# Mutating a minibinder against an FeS cluster biogenesis protein

The target was a bacterial FeS cluster biogenesis domain-containing protein.

Target sequence: MDDIATYDFNSLPPITLTEAAIAYVRQQIHKRGKGIGLRIRIKTTGCSGKSYQPEIADTVEKDELIFKVTDDVAVITHKNDFIFYLKGVQIDFQRQGLNAAFKYLNPNEKGSCGCGESFTT

Starting binder sequence: GYYELQVVLKADGKYYAFLFSYDEDEKKLYLEKEVLEDPGSSEYYEIKLPPKDFKDMSEEEVLELVKKAAKKIGLNPDDITILEFELVKR

Folding the sequences together gives this model.
């Protein structure tokens, strides 16, 4: 198996955050007292689809990519999640009533199961 | 069950993302091919002869599947370099 490091994954469309998402992530890092940014994982879900699993990251783990958004906020994801699911995704933050959630504009999405945080390819 | 085989490869001077999807209940194998330098270029194919044990393939078996699929879609199987693969169970 050849070394994956020979391909420049930074040539693909990056994950981006809106100003609202940046502000929310910065607030969460501040409240938590540490963090370098937002990690997105992909988890298989019941609607024959995938869902986004956000968390605040402290470090970059093995085989992860990092996309600097601002001096103090980055987006982190596993290289395969980026290649297959997350390239070009824009992450927004929105409030619906009492619920606050990230919203994902995903150009790779073929459909959703109506829950708003799941997609199919 | 539902399985995905995620493959990053180089062929004919281009980089590809091959996503194989296998549904054990339907016994159908699909390939989504994307040229990485051309995001949104996805093309979809049904592979009518899936491997007999999709969920438990060795590296050599993955290479053979990738070569067979590539040949069917018009790529030169001898010009394939697999850069990364991962099998994901649903």
């Amino acid at each position: 198996m050849d070394d994956i490091a020979t391909y420049d994954f930074n040539s693909l469309p990056p994950i981006t955050l809106t100003e609202a998402a940046i502000a929310y992530v910065r607030q969460q890092i501040h409240k938590r007292g540490k963090g370098i940014g937002l990690r997105i994982r992909i988890k298989t879900t019941g609607c024959s689809g995938k869902s986004y699993q956000p968390e605040i990251a402290d470090t970059v783990e093995k085989d992860e990519l990092i996309f600097k958004v601002t001096d103090d906020v980055a987006v982190i994801t596993h290289k395969n999640d980026f290649i297959f699911y997350l390239k070009g995704v824009q992450i927004d933050f929105q409030r619906q009533g009492l619920n606050a959630a990230f919203k994902y504009l995903n150009p790779n999405e073929k459909g959703s199961c109506g829950c708003g945080e799941s997609f199919t390819t | 069950g539902y399985y995905e085989l995620q493959v990053v490869l180089k062929a004919d001077g281009k980089y590809y993302a091959f996503l194989f999807s296998y549904d054990e209940d339907e016994k159908k194998l699909y390939l989504e091919k994307e040229v990485l330098e051309d995001p949104g270029s996805s093309e979809y194919y049904e592979i009518k002869l899936p491997p007999k044990d999709f969920k438990d393939m060795s590296e050599e078996e993955v290479l053979e599947l990738v070569k067979k699929a590539a040949k069917k879609i018009g790529l030169n199987p001898d010009d394939i370099t697999i850069l990364e693969f991962e099998l994901v169970k649903r």

All structures and binding outcomes here were computed rather than measured.

Candidate 1. The binder received histidine in place of Gln6, valine in place of Thr81 and methionine in place of Glu86. Modeling suggested looser binding than the starting design, which remained the running best. Gln6 had rested against target Phe84, and Glu86 had hydrogen-bonded to target Asn80. The variant could not be placed reliably, leaving the cause unclear.

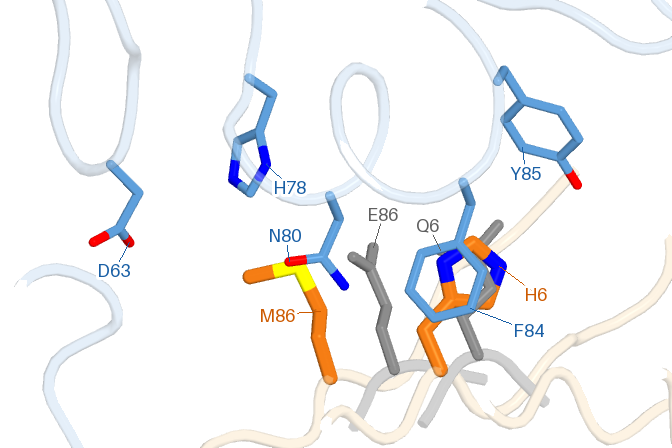
Histidine and methionine (orange) in place of binder Gln6 and Glu86 (gray), with target His78, Asn80 and Phe84 (blue). The close-ups each come from a single predicted structure, whose polar contacts are dashed; the description keeps to bonds found in a majority of the models.

Candidate 2. The variant with alanine in place of Leu19 and glutamate in place of Ser21 was predicted to associate less readily than the running best. No dependable complex emerged. Both positions lay on the binder's second strand, where Leu19 had touched target Phe84, so shortening it may have cost hydrophobic contact.

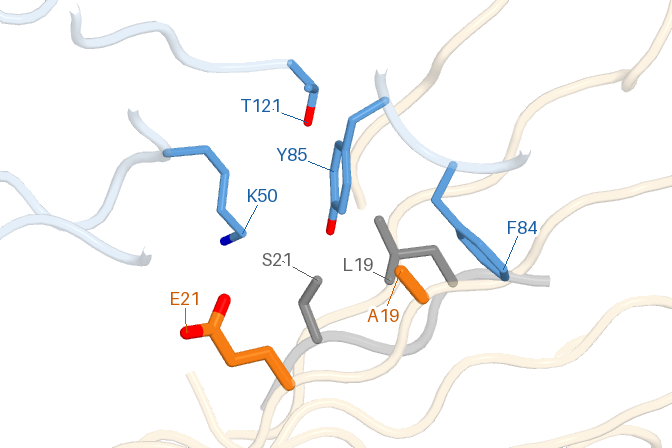
Alanine and glutamate in place of binder Leu19 and Ser21, with target Lys50, Phe84 and Tyr85.

Candidate 3. With histidine in place of Gln6, tyrosine in place of Val8 and proline in place of Lys48, the complex was expected to form more readily. The binder shifted, and His6 met target Asn80. Tyr8 kept valine's contacts with target Ile4 and Ile83, reached Phe9, and hydrogen-bonded to Asn80 and the Lys79 backbone. That longer, polar-tipped side chain plausibly helped, while Pro48 made no lasting contact. All three mutations were kept.

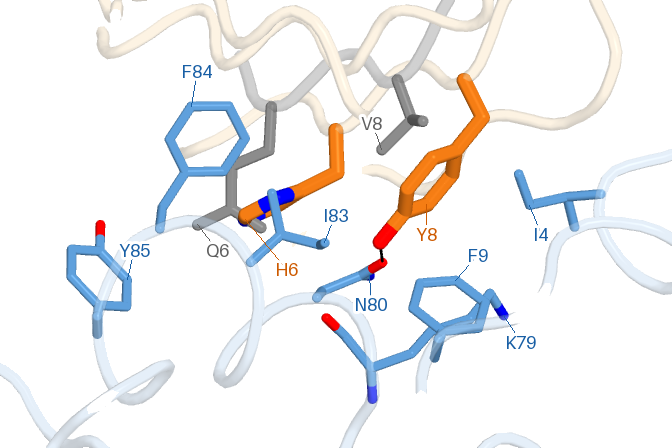
Tyrosine and histidine in place of binder Val8 and Gln6, with target Ile4, Lys79 and Asn80.

Candidate 4. Phenylalanine in place of Ala17, isoleucine in place of Leu19 and leucine in place of Glu32 strongly disfavored predicted binding. All three original residues had touched target Phe84. Reshaping them together may have crowded its ring, though there was no trustworthy structure to check.

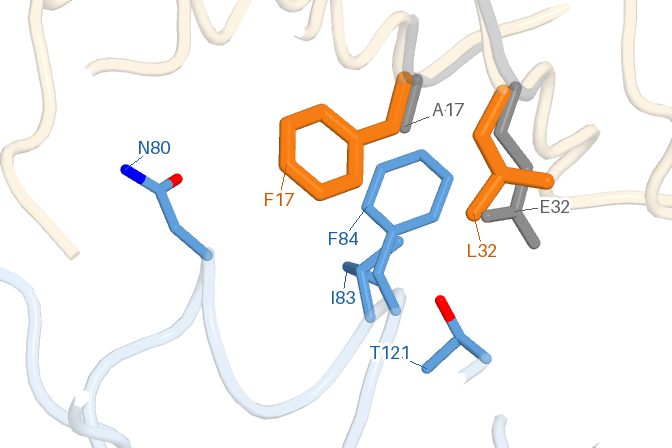
Phenylalanine and leucine in place of binder Ala17 and Glu32, overlaid on the earlier pose, with target Ile83 and Phe84.

Candidate 5. The computed effect of isoleucine in place of Glu34 and methionine in place of Glu86 was an improvement, and both were carried forward. Ile34 gave up a salt bridge to target Lys87 but offered a nonpolar surface to target Ile83 and Phe84. Met86 traded a hydrogen bond with target Asn80 for packing against His78, and removed a negative charge near target Asp63. Either change could explain the gain.

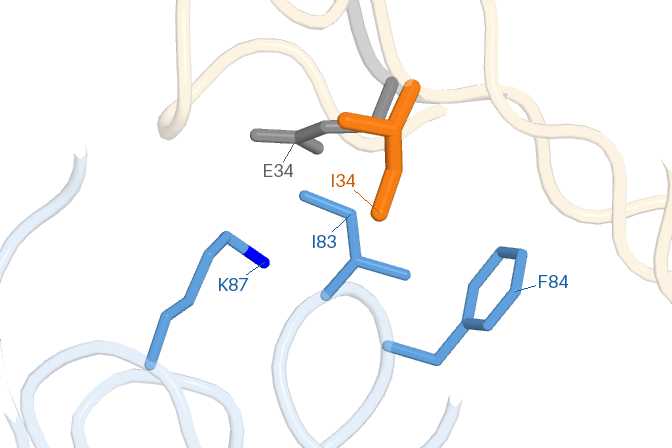
Isoleucine in place of binder Glu34, with target Ile83, Phe84 and Lys87.

Candidate 6. With phenylalanine in place of Glu84 and histidine in place of Arg90, the binder's hold was predicted to loosen sharply. Glu84 had formed a salt bridge with target Lys79, and Arg90 another with target Asp81. No reliable arrangement was found, but neither replacement was likely to preserve those charge pairs.

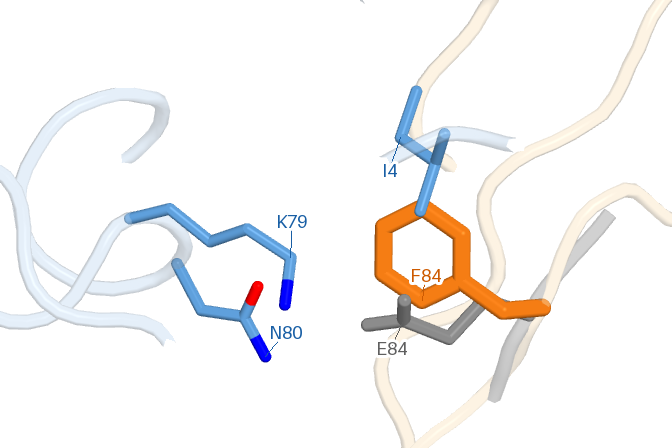
Phenylalanine in place of binder Glu84, overlaid on the earlier pose, with target Ile4 and Lys79.

Candidate 7. For phenylalanine in place of Tyr2, methionine in place of Leu83 and asparagine in place of Glu84, modeling suggested much looser binding. Tyr2 had leaned on target Thr44, while Leu83 had only grazed the target. Losing the charge facing target Lys79 was again a suspect, although the variant's placement was uncertain.

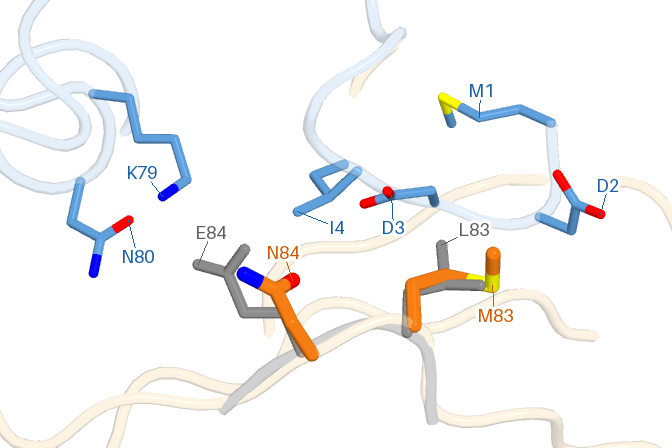
Asparagine and methionine in place of binder Glu84 and Leu83, overlaid on the earlier pose, with target Met1, Asp2 and Lys79.

Candidate 8. A variant carrying only isoleucine in place of Leu19 was predicted to associate far less readily. Leucine had touched target Phe84 and Tyr85, whereas isoleucine reached only Phe84. The binder moved, and its Glu4 lost bonds to target Lys50 and Tyr85. Branching closer to the backbone apparently spoiled the fit despite similar size and hydrophobicity.

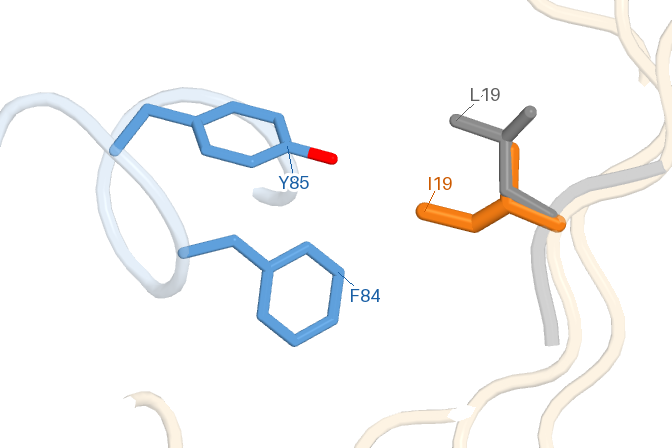
Isoleucine in place of binder Leu19, with target Phe84 and Tyr85 and the old binder overlaid on the new pose.

Candidate 9. Given isoleucine in place of Tyr8, the complex was expected to form much less readily. Tyrosine had contacted target Ile4, Phe9, Lys79 and Asn80, hydrogen-bonding to the last. Isoleucine retained only Ile4, suggesting that this first-strand position benefited from the ring's reach and its hydroxyl.

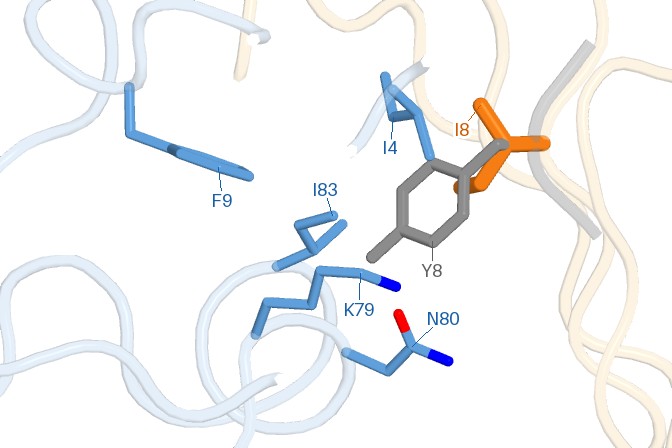
Isoleucine in place of binder Tyr8, with target Ile4, Phe9, Lys79 and Asn80.

Candidate 10. Leucine in place of Tyr15, on the second strand, favored predicted binding and joined the running best. Tyrosine had packed against target Met1 and hydrogen-bonded to its backbone, while leucine merely brushed target Tyr7. These contacts did not explain the improvement.

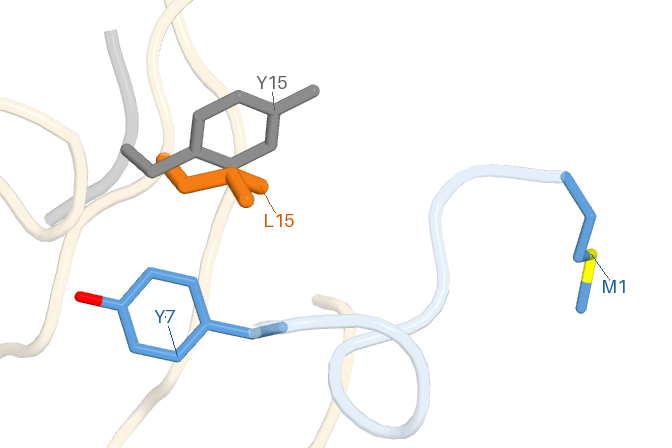
Leucine in place of binder Tyr15, with target Met1 and Tyr7.

Candidate 11. The effect of tyrosine in place of Leu19 was a large reduction in predicted binding, with no convincing bound structure. Leucine had sat against target Phe84, where a bigger, rigid ring probably lacked room.

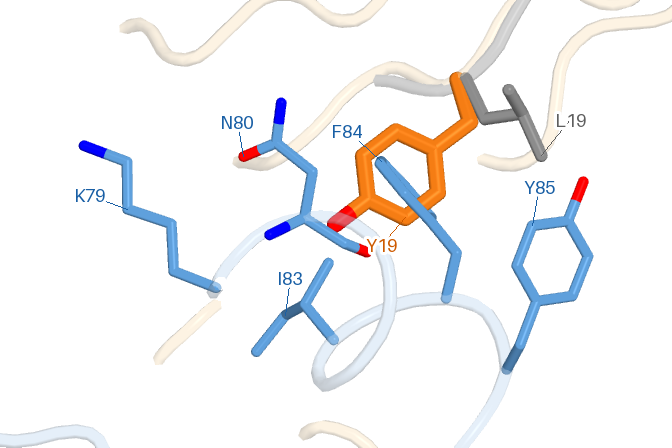
Tyrosine in place of binder Leu19, overlaid on the earlier pose, with target Phe84 and Tyr85.

Candidate 12. With isoleucine in place of Glu4, methionine in place of Leu15 and asparagine in place of Met86, the modeled hold loosened greatly. The binder shifted, and none of the new side chains engaged the target steadily. Losing Glu4's hydrogen bond to target Tyr85 and Met86's packing against target His78 may both have mattered.

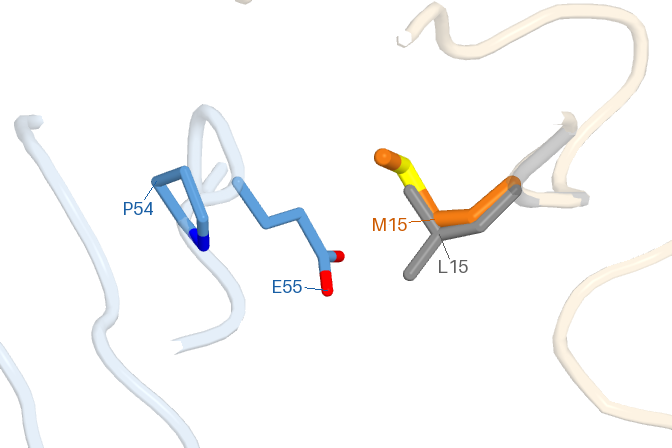
Methionine in place of binder Leu15, with target Pro54 and Glu55 and the old binder overlaid on the new pose.

Candidate 13. The modeled complex suggested that alanine in place of Leu19, asparagine in place of Val35 and alanine in place of Ser41 loosened binding. Ala19 still touched target Phe84, presumably with less surface, and binder Glu4 lost its hydrogen bond to target Tyr85. The other two positions made no consistent contact before or after, though indirect effects remained possible.

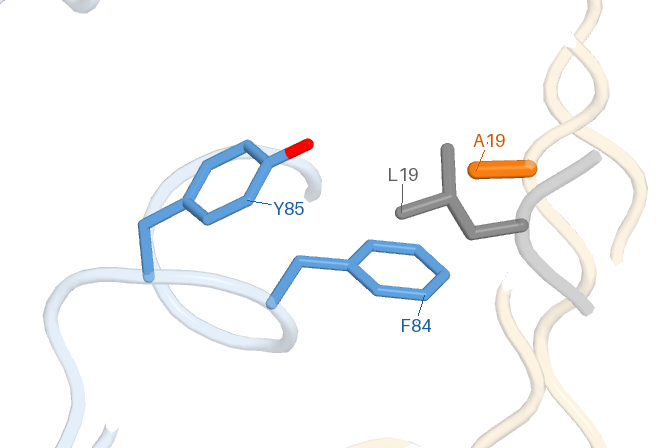
Alanine in place of binder Leu19, with target Phe84 and Tyr85.

Candidate 14. The variant with methionine in place of Glu32 was predicted to associate more readily and became the running best. On the third strand, glutamate had scarcely reached target Phe84, but methionine settled against it. A flexible, nonpolar chain likely suited the ring better than a carboxylate, even though binder Tyr2 lost a hydrogen bond to target Lys50.

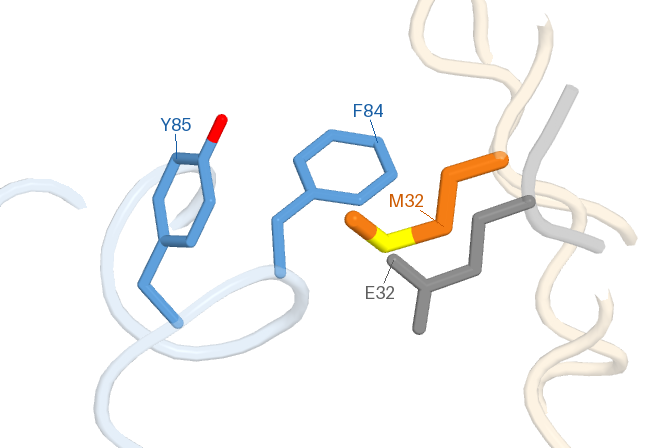
Methionine in place of binder Glu32, with target Phe84 and Tyr85.

Candidate 15. With methionine in place of Arg90, the binder's last residue, the complex was expected to form less readily. Methionine touched target Ile42, Lys43, Thr44 and Lys50 and made a backbone hydrogen bond with Thr44. That apparently did not compensate for losing arginine's salt bridge to target Asp81 and hydrogen bond to the Ile42 backbone.

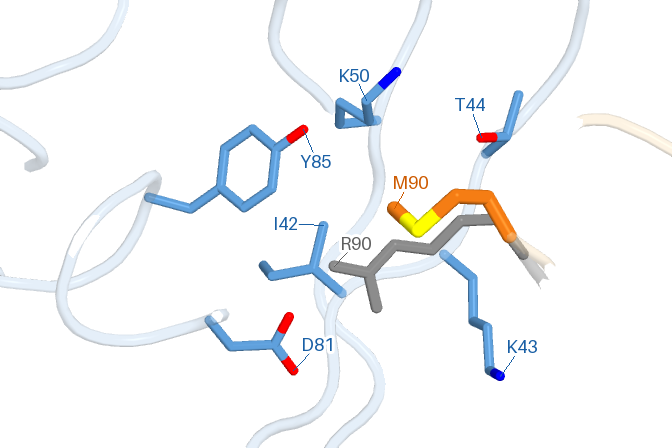
Methionine in place of binder Arg90, with target Ile42, Thr44 and Asp81.

Candidate 16. Leucine in place of Glu84, on the fifth strand, strongly disfavored predicted binding. The salt bridge to target Lys79 vanished, and leucine only skimmed target Ile4. The binder shifted, losing His6's hydrogen bond to target Asn80 and Met86's contact with target His78. This lone mutation suggested that the glutamate helped position the binder despite lying near negatively charged target Asp63.

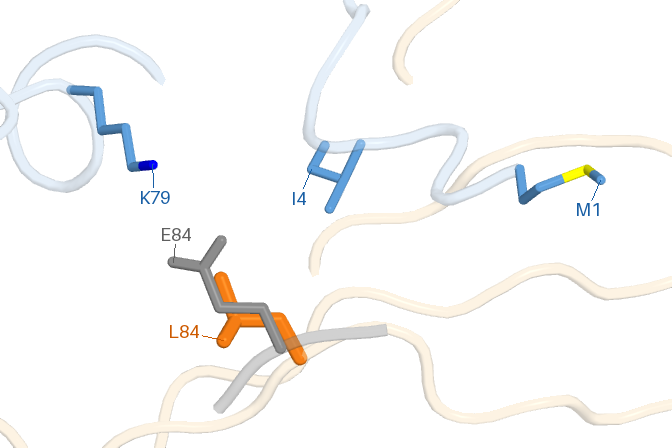
Leucine in place of binder Glu84, with target Ile4 and Lys79.

Candidate 17. The effect of tyrosine in place of Leu19, now alongside binder Met32, was again a steep reduction in predicted binding. Leucine had fitted against target Phe84 and Tyr85, and the variant yielded no credible complex. The new methionine seemingly did nothing to accommodate a ring here.

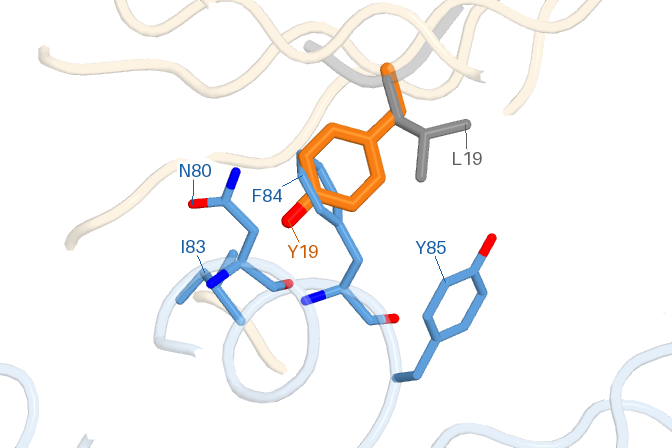
Tyrosine in place of binder Leu19, overlaid on the earlier pose, with target Ile83, Phe84 and Tyr85.

Candidate 18. With tryptophan in place of Phe18 and aspartate in place of both Ile34 and Arg90, the binder's hold was predicted to weaken greatly. Trp18, like its predecessor, hardly touched target Phe84. Asp34 lost the packing against target Ile83 and Phe84, while Asp90 lay along target Thr44 to Gly46 without the Asp81 salt bridge. Both acids probably suited their sites poorly.

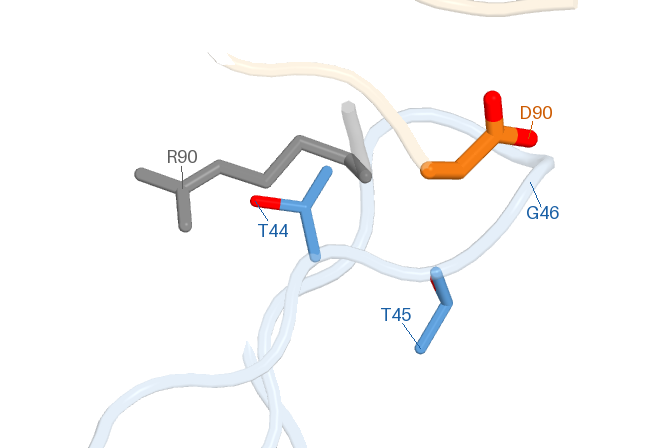
Aspartate in place of binder Arg90, with target Thr44, Thr45 and Gly46 and the old binder overlaid on the new pose.

Candidate 19. For glutamate in place of both Ile34 and Pro39, plus leucine in place of Arg90, the modeled complex suggested far looser binding. The binder shifted, with Glu34 regaining its salt bridge to target Lys87 and position 39 moving from target Leu12 and Lys87 to Pro13. Leu90 kept only target Thr44, so losing arginine's polar bonds may again have contributed.

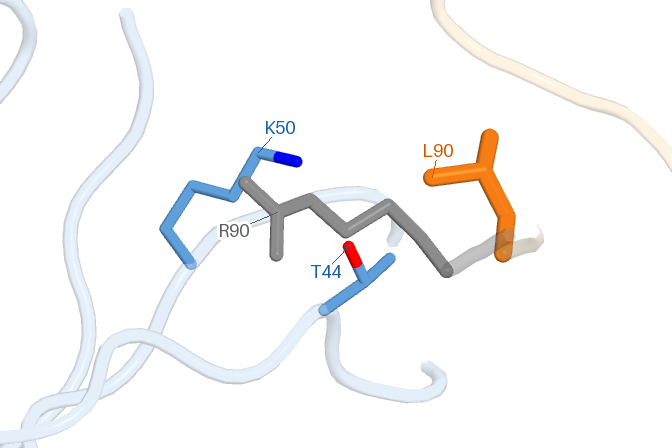
Leucine in place of binder Arg90, with target Thr44 and Lys50 and the old binder overlaid on the new pose.

Candidate 14 was the best overall, with far better predicted binding than the start and a confidently modeled interface. Its accumulated mutations were His6, Tyr8, Leu15, Met32, Ile34, Pro48 and Met86.

Final binder sequence: GYYELHVYLKADGKLYAFLFSYDEDEKKLYLMKIVLEDPGSSEYYEIPLPPKDFKDMSEEEVLELVKKAAKKIGLNPDDITILEFMLVKR

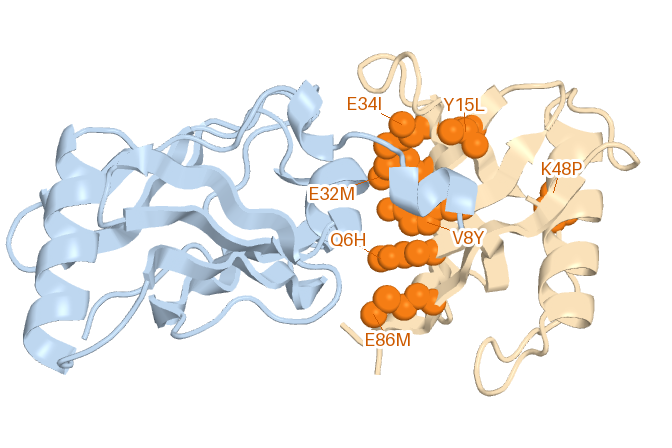
The final complex, with the target pale blue, the binder pale orange and side chains differing from the start as orange spheres.

The predictions favored a closely fitted nonpolar surface around target Ile83, Phe84 and Tyr85, supplied by binder Ala17, Leu19, Met32 and Ile34. Beside it, binder Tyr8 reached target Ile4 and Lys79 and joined His6 in hydrogen-bonding to target Asn80. Leucine was preferred to tyrosine at binder position 15, for unclear reasons. Binder Met86 lay against target His78, although, like His6 and Ile34, it was never tested alone.

Around that core, the predictions favored complementary charges: binder Glu84 facing target Lys79, binder Arg90 facing target Asp81 and, less certainly, binder Glu4 facing target Lys50. On the binder, they argued against trading Glu84 or Arg90 for hydrophobic residues, shortening Tyr8, or replacing Leu19 with a tyrosine ring or an isoleucine's earlier branch.